Our target is ribonuclease Z from Flavobacterium, or possibly just one domain of that protein.

Here is the target sequence: MKVEAHGHTNILKDTQGDLTAFIMKVSHEHKSFSDKNLVVDLSAHQSLTKKHLIEFTPLCRMHSKGKKSFVIVCENVNFTEMPKELVVVPTRQEALDLIEMDEIERDLGF

And here is our starting binder, a nanobody: DVQLQASGGGSVQAGGSLRLSCVASQNIDDFPYMGWYRQVPGSQRERVALIGRRGTIYAGSVEGRFTISRDNAKNSIYLQMNNLKPEDSAVYYCRALLTIGYWGQGTQVTVSS

Folding the sequences together gives this model.
Amino acid sequence: MKVEAHGHTNILKDTQGDLTAFIMKVSHEHKSFSDKNLVVDLSAHQSLTKKHLIEFTPLCRMHSKGKKSFVIVCENVNFTEMPKELVVVPTRQEALDLIEMDEIERDLGF
Amino acid sequence: DVQLQASGGGSVQAGGSLRLSCVASQNIDDFPYMGWYRQVPGSQRERVALIGRRGTIYAGSVEGRFTISRDNAKNSIYLQMNNLKPEDSAVYYCRALLTIGYWGQGTQVTVSS
């Protein structure tokens, strides 16, 4: 797992190719990440499905309790329906754009 | 399945104005964020403007010239583009975000010097 700091956001990239192990590692170490927004970068993975992305739901719920954003980066995703907690975008830049909006909305009392 | 229908593009001379519209197939109150992105050939789509429940964000290059707005009764967002410049020429895409993002079809904006 590679961690990149970007202001109020950590970008977590899976480098091992085992998505279940990645989720377990971030969940186990979550206290270390709970004070920042998270971008989970899955751009190195090919052929991810809705089933794969739904596995992030418990981690997303845990992170959102701290009122910090959780955004998944996954290219070539065409899903018709996801759990309402999961925000999926195709690029890191789009994830950072959405996180900027989240922070503004939270600052305005959202 | 969400459909986004973008319209209002066209050709104008520098200094001119256009208003883009995007109509959603469902109630836009369901989308925390909607907005406009633009793309020139060979580049990634770039953020132009986003609108949430209370806040807006603009790209620095368009701030003061463009205004994003929403009309929940018409399930629509708009981009009022004033004082257009040739560098604003691009395909403009509407975006809506719920659990995953949805894109509209692009609408071409061409600004002549």

We number sequentially along each chain, with no antibody numbering scheme. The site on the target includes a helical stretch where acidic E94, D97, E100, D102 and E105 mingle with hydrophobic L98, M101, I104 and L108. It also takes in a strand, V87 to V89, and loop residues such as F79, M82, K84 and F110. Nothing here has been made or tested, so every structure and outcome is a prediction. Each round tries one replacement on the working design, our best so far.

We begin with Y33E in the binder's CDR1. The tyrosine lies against target L98, M101, D102 and E105, and hydrogen-bonds to D102. Checked in silico, this looks like a downgrade. No reliable pose emerges, probably because we lose a broad ring and put a negative charge beside acidic residues.

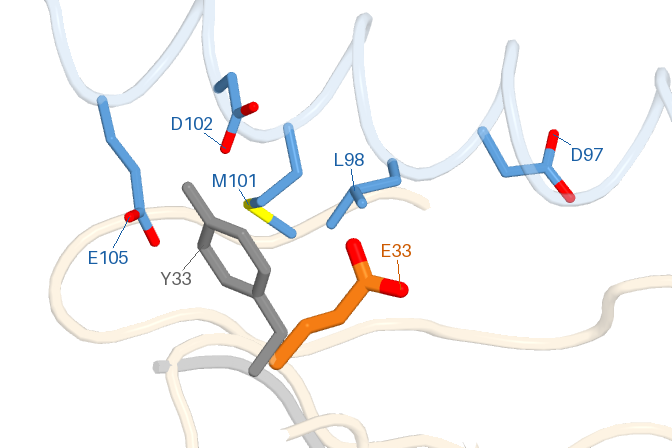
Y33E near target L98, M101, D102 and E105, with the old side chain gray, the new one orange and target residues blue. Only one of the repeated predictions is pictured each time, with dashes for its possible hydrogen bonds; the discussion ignores those that don't recur across predictions.

Next is G101S in CDR3, where the binder's glycine only grazes target V88. Relative to the working design, serine weakens the predicted association. The model cannot place this variant with confidence. Perhaps the loop needs glycine's flexibility, or has no room for a side chain.

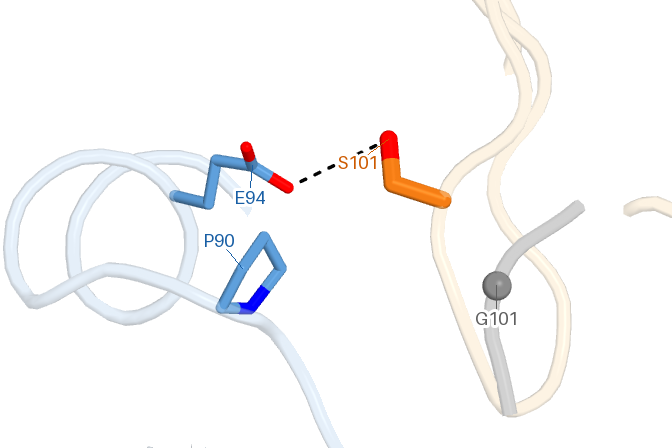
G101S with target P90 and E94.

Now take I51L in CDR2. This isoleucine makes only glancing contact with target M101. For the leucine variant, the computed strength of binding shrinks. There is no dependable pose, and so faint a contact hardly explains why. Moving the side chain's branch point may disturb the binder's own packing.

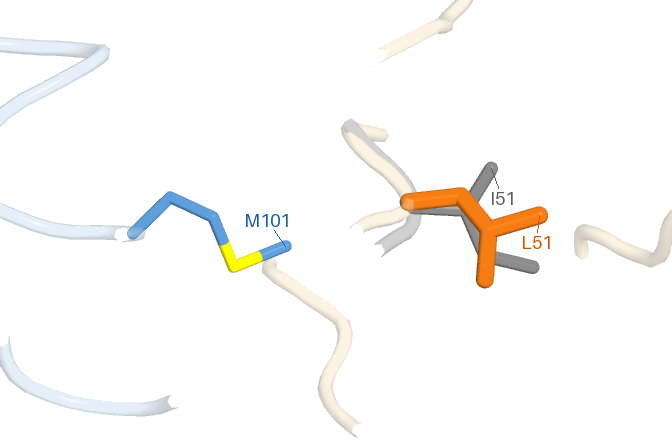
I51L with target M101.

Y33W brings us back to the tyrosine that covers target L98 and M101 and bonds to D102. In silico, tryptophan looks like a step down. Its binding pose is uncertain. The ring is still aromatic, but it is larger and lacks the hydroxyl, so it may fit the helix poorly.

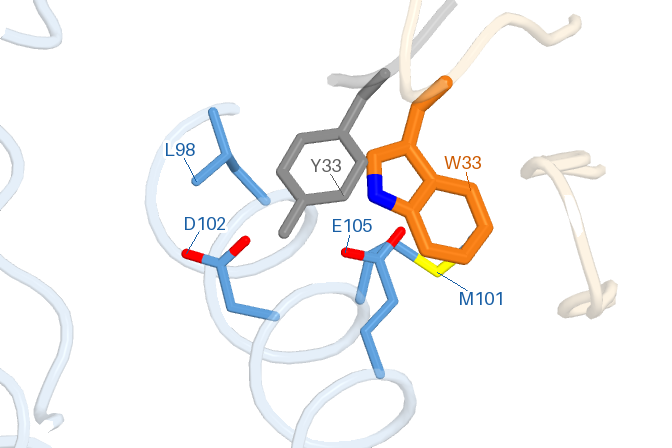
Y33W with target L98, M101, D102 and E105.

With L50Y, we replace a CDR2 leucine that rests on target D97 and M101. Compared with the working design, the modelled association weakens. No convincing complex forms, and a plausible reading is that a rigid ring crowds the helix here.

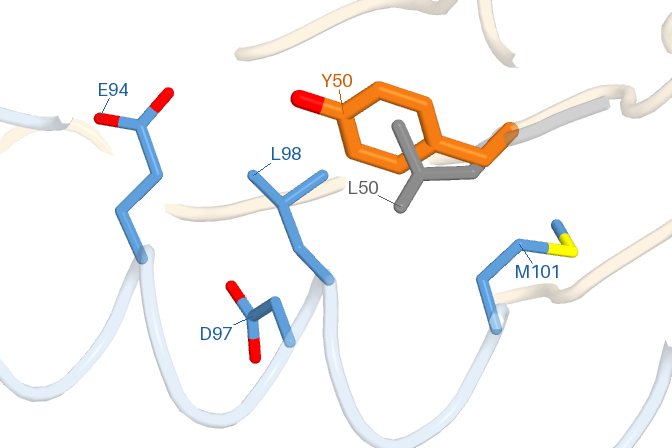
L50Y, laid onto the earlier design's pose, with target E94, D97, L98 and M101.

L50H changes that same leucine over target D97 and M101. For this variant, predicted binding strength drops. Again we have no trustworthy pose. Histidine is smaller and more polar than tyrosine, but its flat ring may be just as awkward in this space.

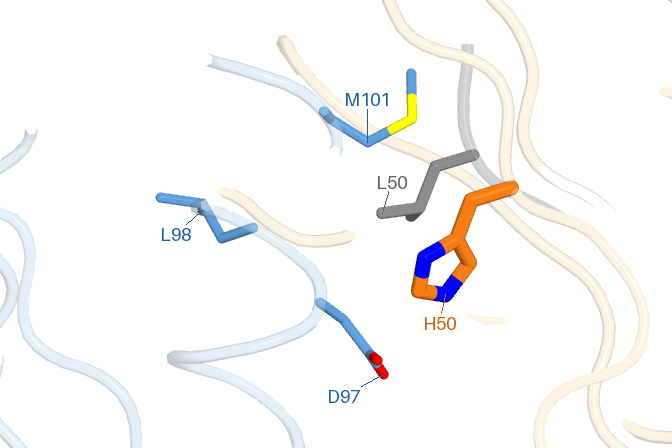
L50H with target D97, L98 and M101.

Further along CDR2 comes I57Y. The isoleucine nestles against target E100, M101 and I104. The calculation makes this look like a downgrade. The variant finds no settled position on the target, which suggests that this largely greasy patch suits a compact side chain better than a long aromatic one.

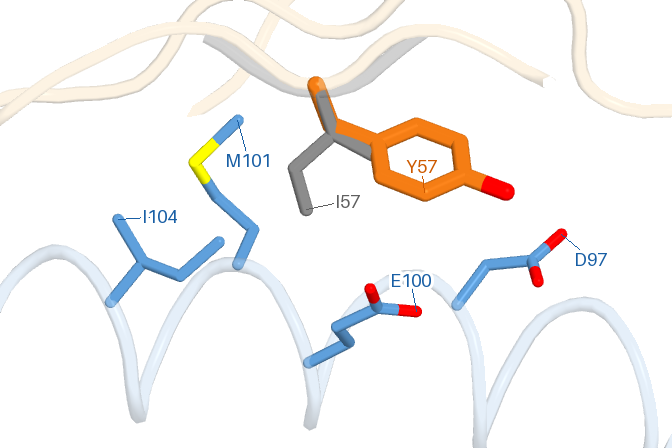
I57Y, laid onto the earlier design's pose, with target D97, E100, M101 and I104.

In CDR3, R95S replaces an arginine that leans on target E94 and forms a salt bridge with it. Relative to the working design, the predicted association is essentially unchanged. Serine makes no lasting contact with the target, and binder T99 loses its packing on target M82. Apparently the salt bridge contributes little overall, perhaps because immobilizing a long, hydrated side chain has its own cost. We keep the starting design.

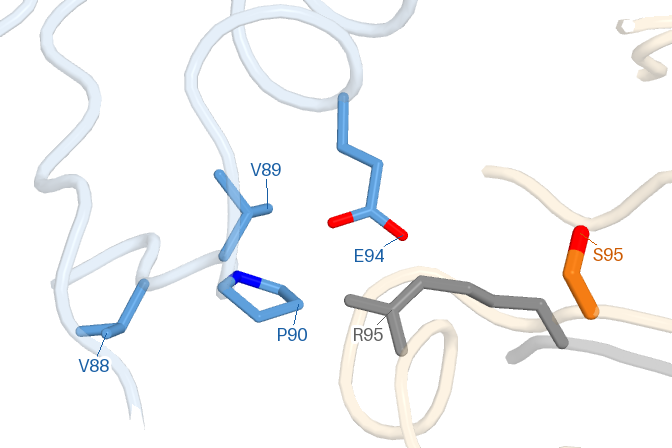
R95S with target V88, V89, P90 and E94.

G55W changes a CDR2 glycine whose backbone hydrogen-bonds to target E105. For the tryptophan variant, the expected strength of binding falls. The pose becomes unreliable. A backbone bond needs a close approach, and so much bulk could block it or distort the turn.

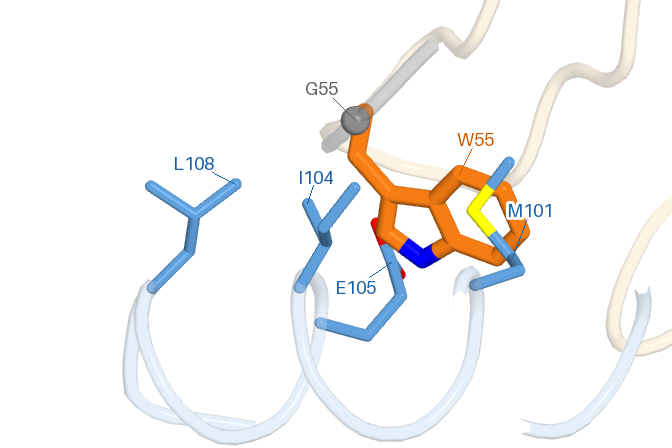
G55W, laid onto the earlier design's pose, with target M101, I104, E105 and L108.

Next door, we try R54G. The arginine lies on target L108 and F110 and hydrogen-bonds to the L108 backbone, while its own backbone bonds to E105. Checked in silico, this looks like an upgrade, and it becomes our working design. Glycine keeps only the bond to E105, and binder T99 slips off target M82. Lost contacts do not explain a gain, but glycine may let the turn sit against E105 with less strain.

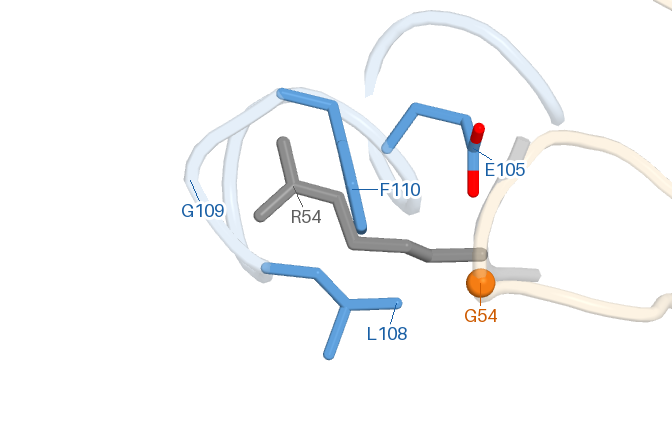
R54G with target E105, L108, G109 and F110.

On that background comes L50S, where the leucine now touches just target M101. Against the working design, serine strengthens the predicted association, so we carry it forward. It still touches M101. Binder R47 gains a hydrogen bond to the backbone of target D97, and binder T99 regains M82, though binder I100 leaves target F79. Given how both rings fared here, a small side chain probably lets the binder settle closer to the helix.

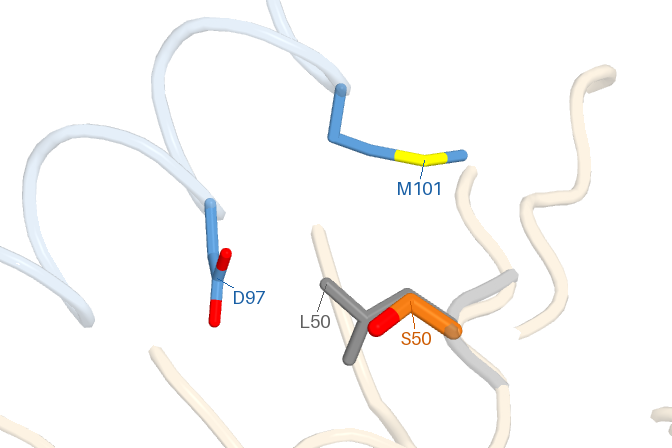
L50S with target D97 and M101.

Back in CDR3, consider T99N. The threonine packs against target M82, K84 and L86, hydrogen-bonds to the M82 backbone, and pairs backbone to backbone with V88. For the asparagine variant, computed binding strength grows, and we keep it. Asparagine retains the K84 packing and V88 pairing, and bonds to the backbones of M82, P83 and L86. Its amide can both donate and accept hydrogen bonds, which likely suits this loop's exposed backbone.

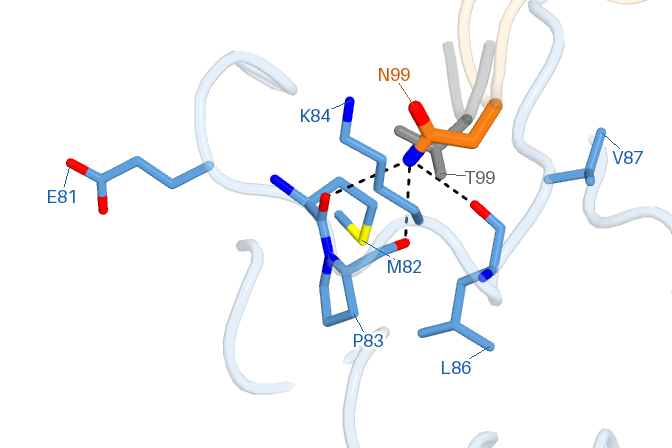
T99N with target E81, M82, P83, K84, L86 and V87.

We now revisit Y33W in this altered setting. The tyrosine still spans target L98, M101, D102 and E105, and bonds to both the side chain and backbone of D102. In silico, this looks like a severe downgrade. Once more there is no credible pose, so the changes elsewhere do not seem to have made room for tryptophan.

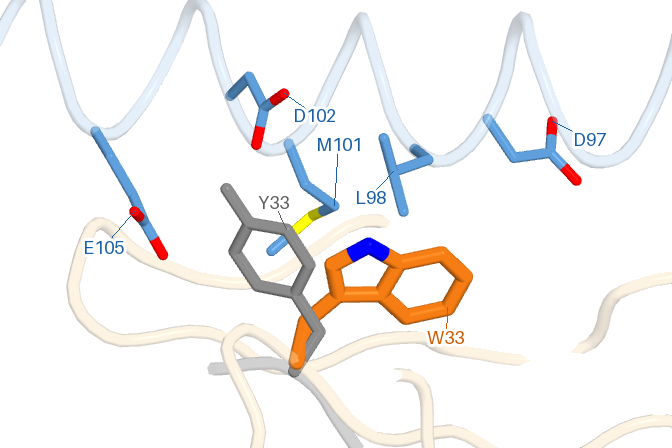
Y33W with target D97, L98, M101, D102 and E105.

G54L replaces the glycine we introduced, whose only contact is its backbone bond to target E105. Relative to the working design, leucine weakens the modelled association. Yet it keeps that bond and restores packing on target L108 and F110. Both arginine and leucine reach those residues, and both trail glycine, so the turn's shape may matter more than the extra contact.

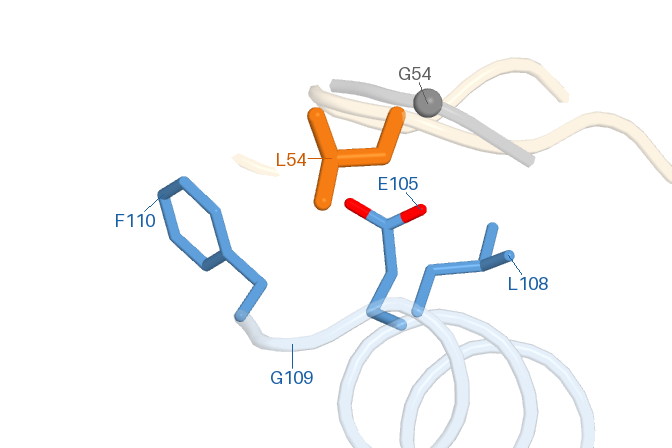
G54L with target E105, L108, G109 and F110.

Then comes Y33P, again replacing the ring that lies along the target helix and bonds to D102. For this variant, predicted binding strength shrinks sharply. No pose can be trusted. Proline offers neither tyrosine's reach nor its hydroxyl, and it may also distort the binder's backbone.

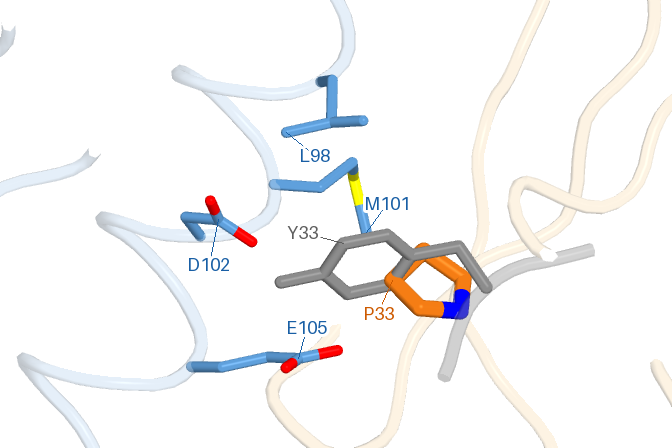
Y33P with target L98, M101, D102 and E105.

I100R changes a CDR3 isoleucine that, in the current model, rests on target F79. Checked computationally, it looks like a downgrade. Arginine touches target N78 and bonds to the F79 backbone, while binder N99 loses its bond to the backbone of target L86. The new polar contact seems a poor trade for hydrophobic packing and a well-seated neighbour.

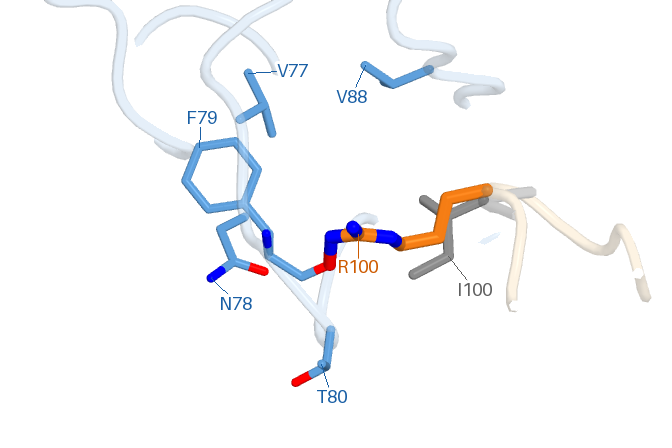
I100R with target V77, N78, F79, T80 and V88.

G101Q returns to the binder glycine that just brushes target V88. Compared with the working design, glutamine greatly weakens the predicted association. As with serine, we get no reliable complex, which supports the idea that this spot needs glycine's small size or backbone freedom.

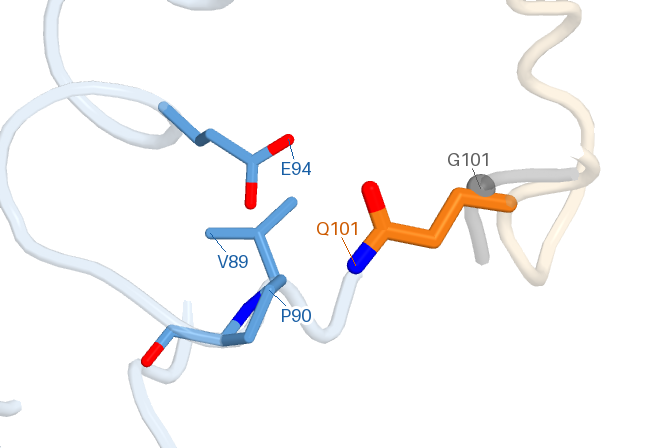
G101Q, laid onto the earlier design's pose, with target V89, P90 and E94.

Now R95H, replacing the binder arginine that forms a salt bridge with target E94. For the histidine variant, the computed strength of binding grows, and we adopt it. Histidine hydrogen-bonds to E94, and framework Y37 of the binder gains a hydrogen bond to target D97. Serine, which left E94 without this partner, brought no gain earlier. The benefit may therefore come from a more compact side chain that still reaches E94 and lets Y37 approach the helix.

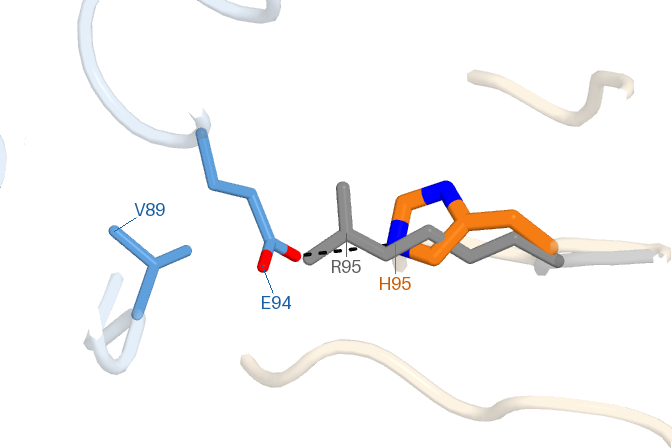
R95H with target V89 and E94.

That gives us the best design of the run, carrying R54G, L50S, T99N and R95H. It is predicted to bind far better than the start, and its interface is modelled with confidence.

Here is its sequence: DVQLQASGGGSVQAGGSLRLSCVASQNIDDFPYMGWYRQVPGSQRERVASIGRGGTIYAGSVEGRFTISRDNAKNSIYLQMNNLKPEDSAVYYCHALLNIGYWGQGTQVTVSS

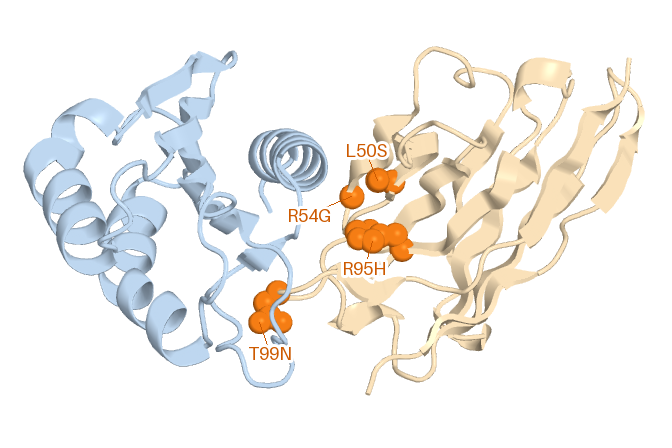
The final complex, with the target pale blue, the binder pale orange and side chains that differ from the start as orange spheres.

So what does this target want from a binder? The predictions favor tyrosine at binder position 33, covering target L98 and M101 and bonding to D102, with isoleucine at 57 against M101 and I104. They favor a small serine at 50, and glycines at 54 and 55, where the CDR2 backbone meets target E105. Among the target's acidic residues, E94 takes a hydrogen bond from binder H95, D97 takes one from Y37, and D97 and E100 form salt bridges with R47. Binder R47, Y37, R53 on target F110 and L97 on target L98 are never varied, so their importance is untested.

At the target's loop and strand, the predictions favor asparagine at binder position 99 for backbone hydrogen bonds, and hydrophobic isoleucine at 100 against F79. They argue against glutamate, tryptophan or proline at 33, rings at 50, 55 or 57, large side chains at 54, and arginine at 100. They also favor leaving binder I51 and G101 alone, even though both hardly meet the target. On this surface, a close fit appears to count for more than a bigger side chain.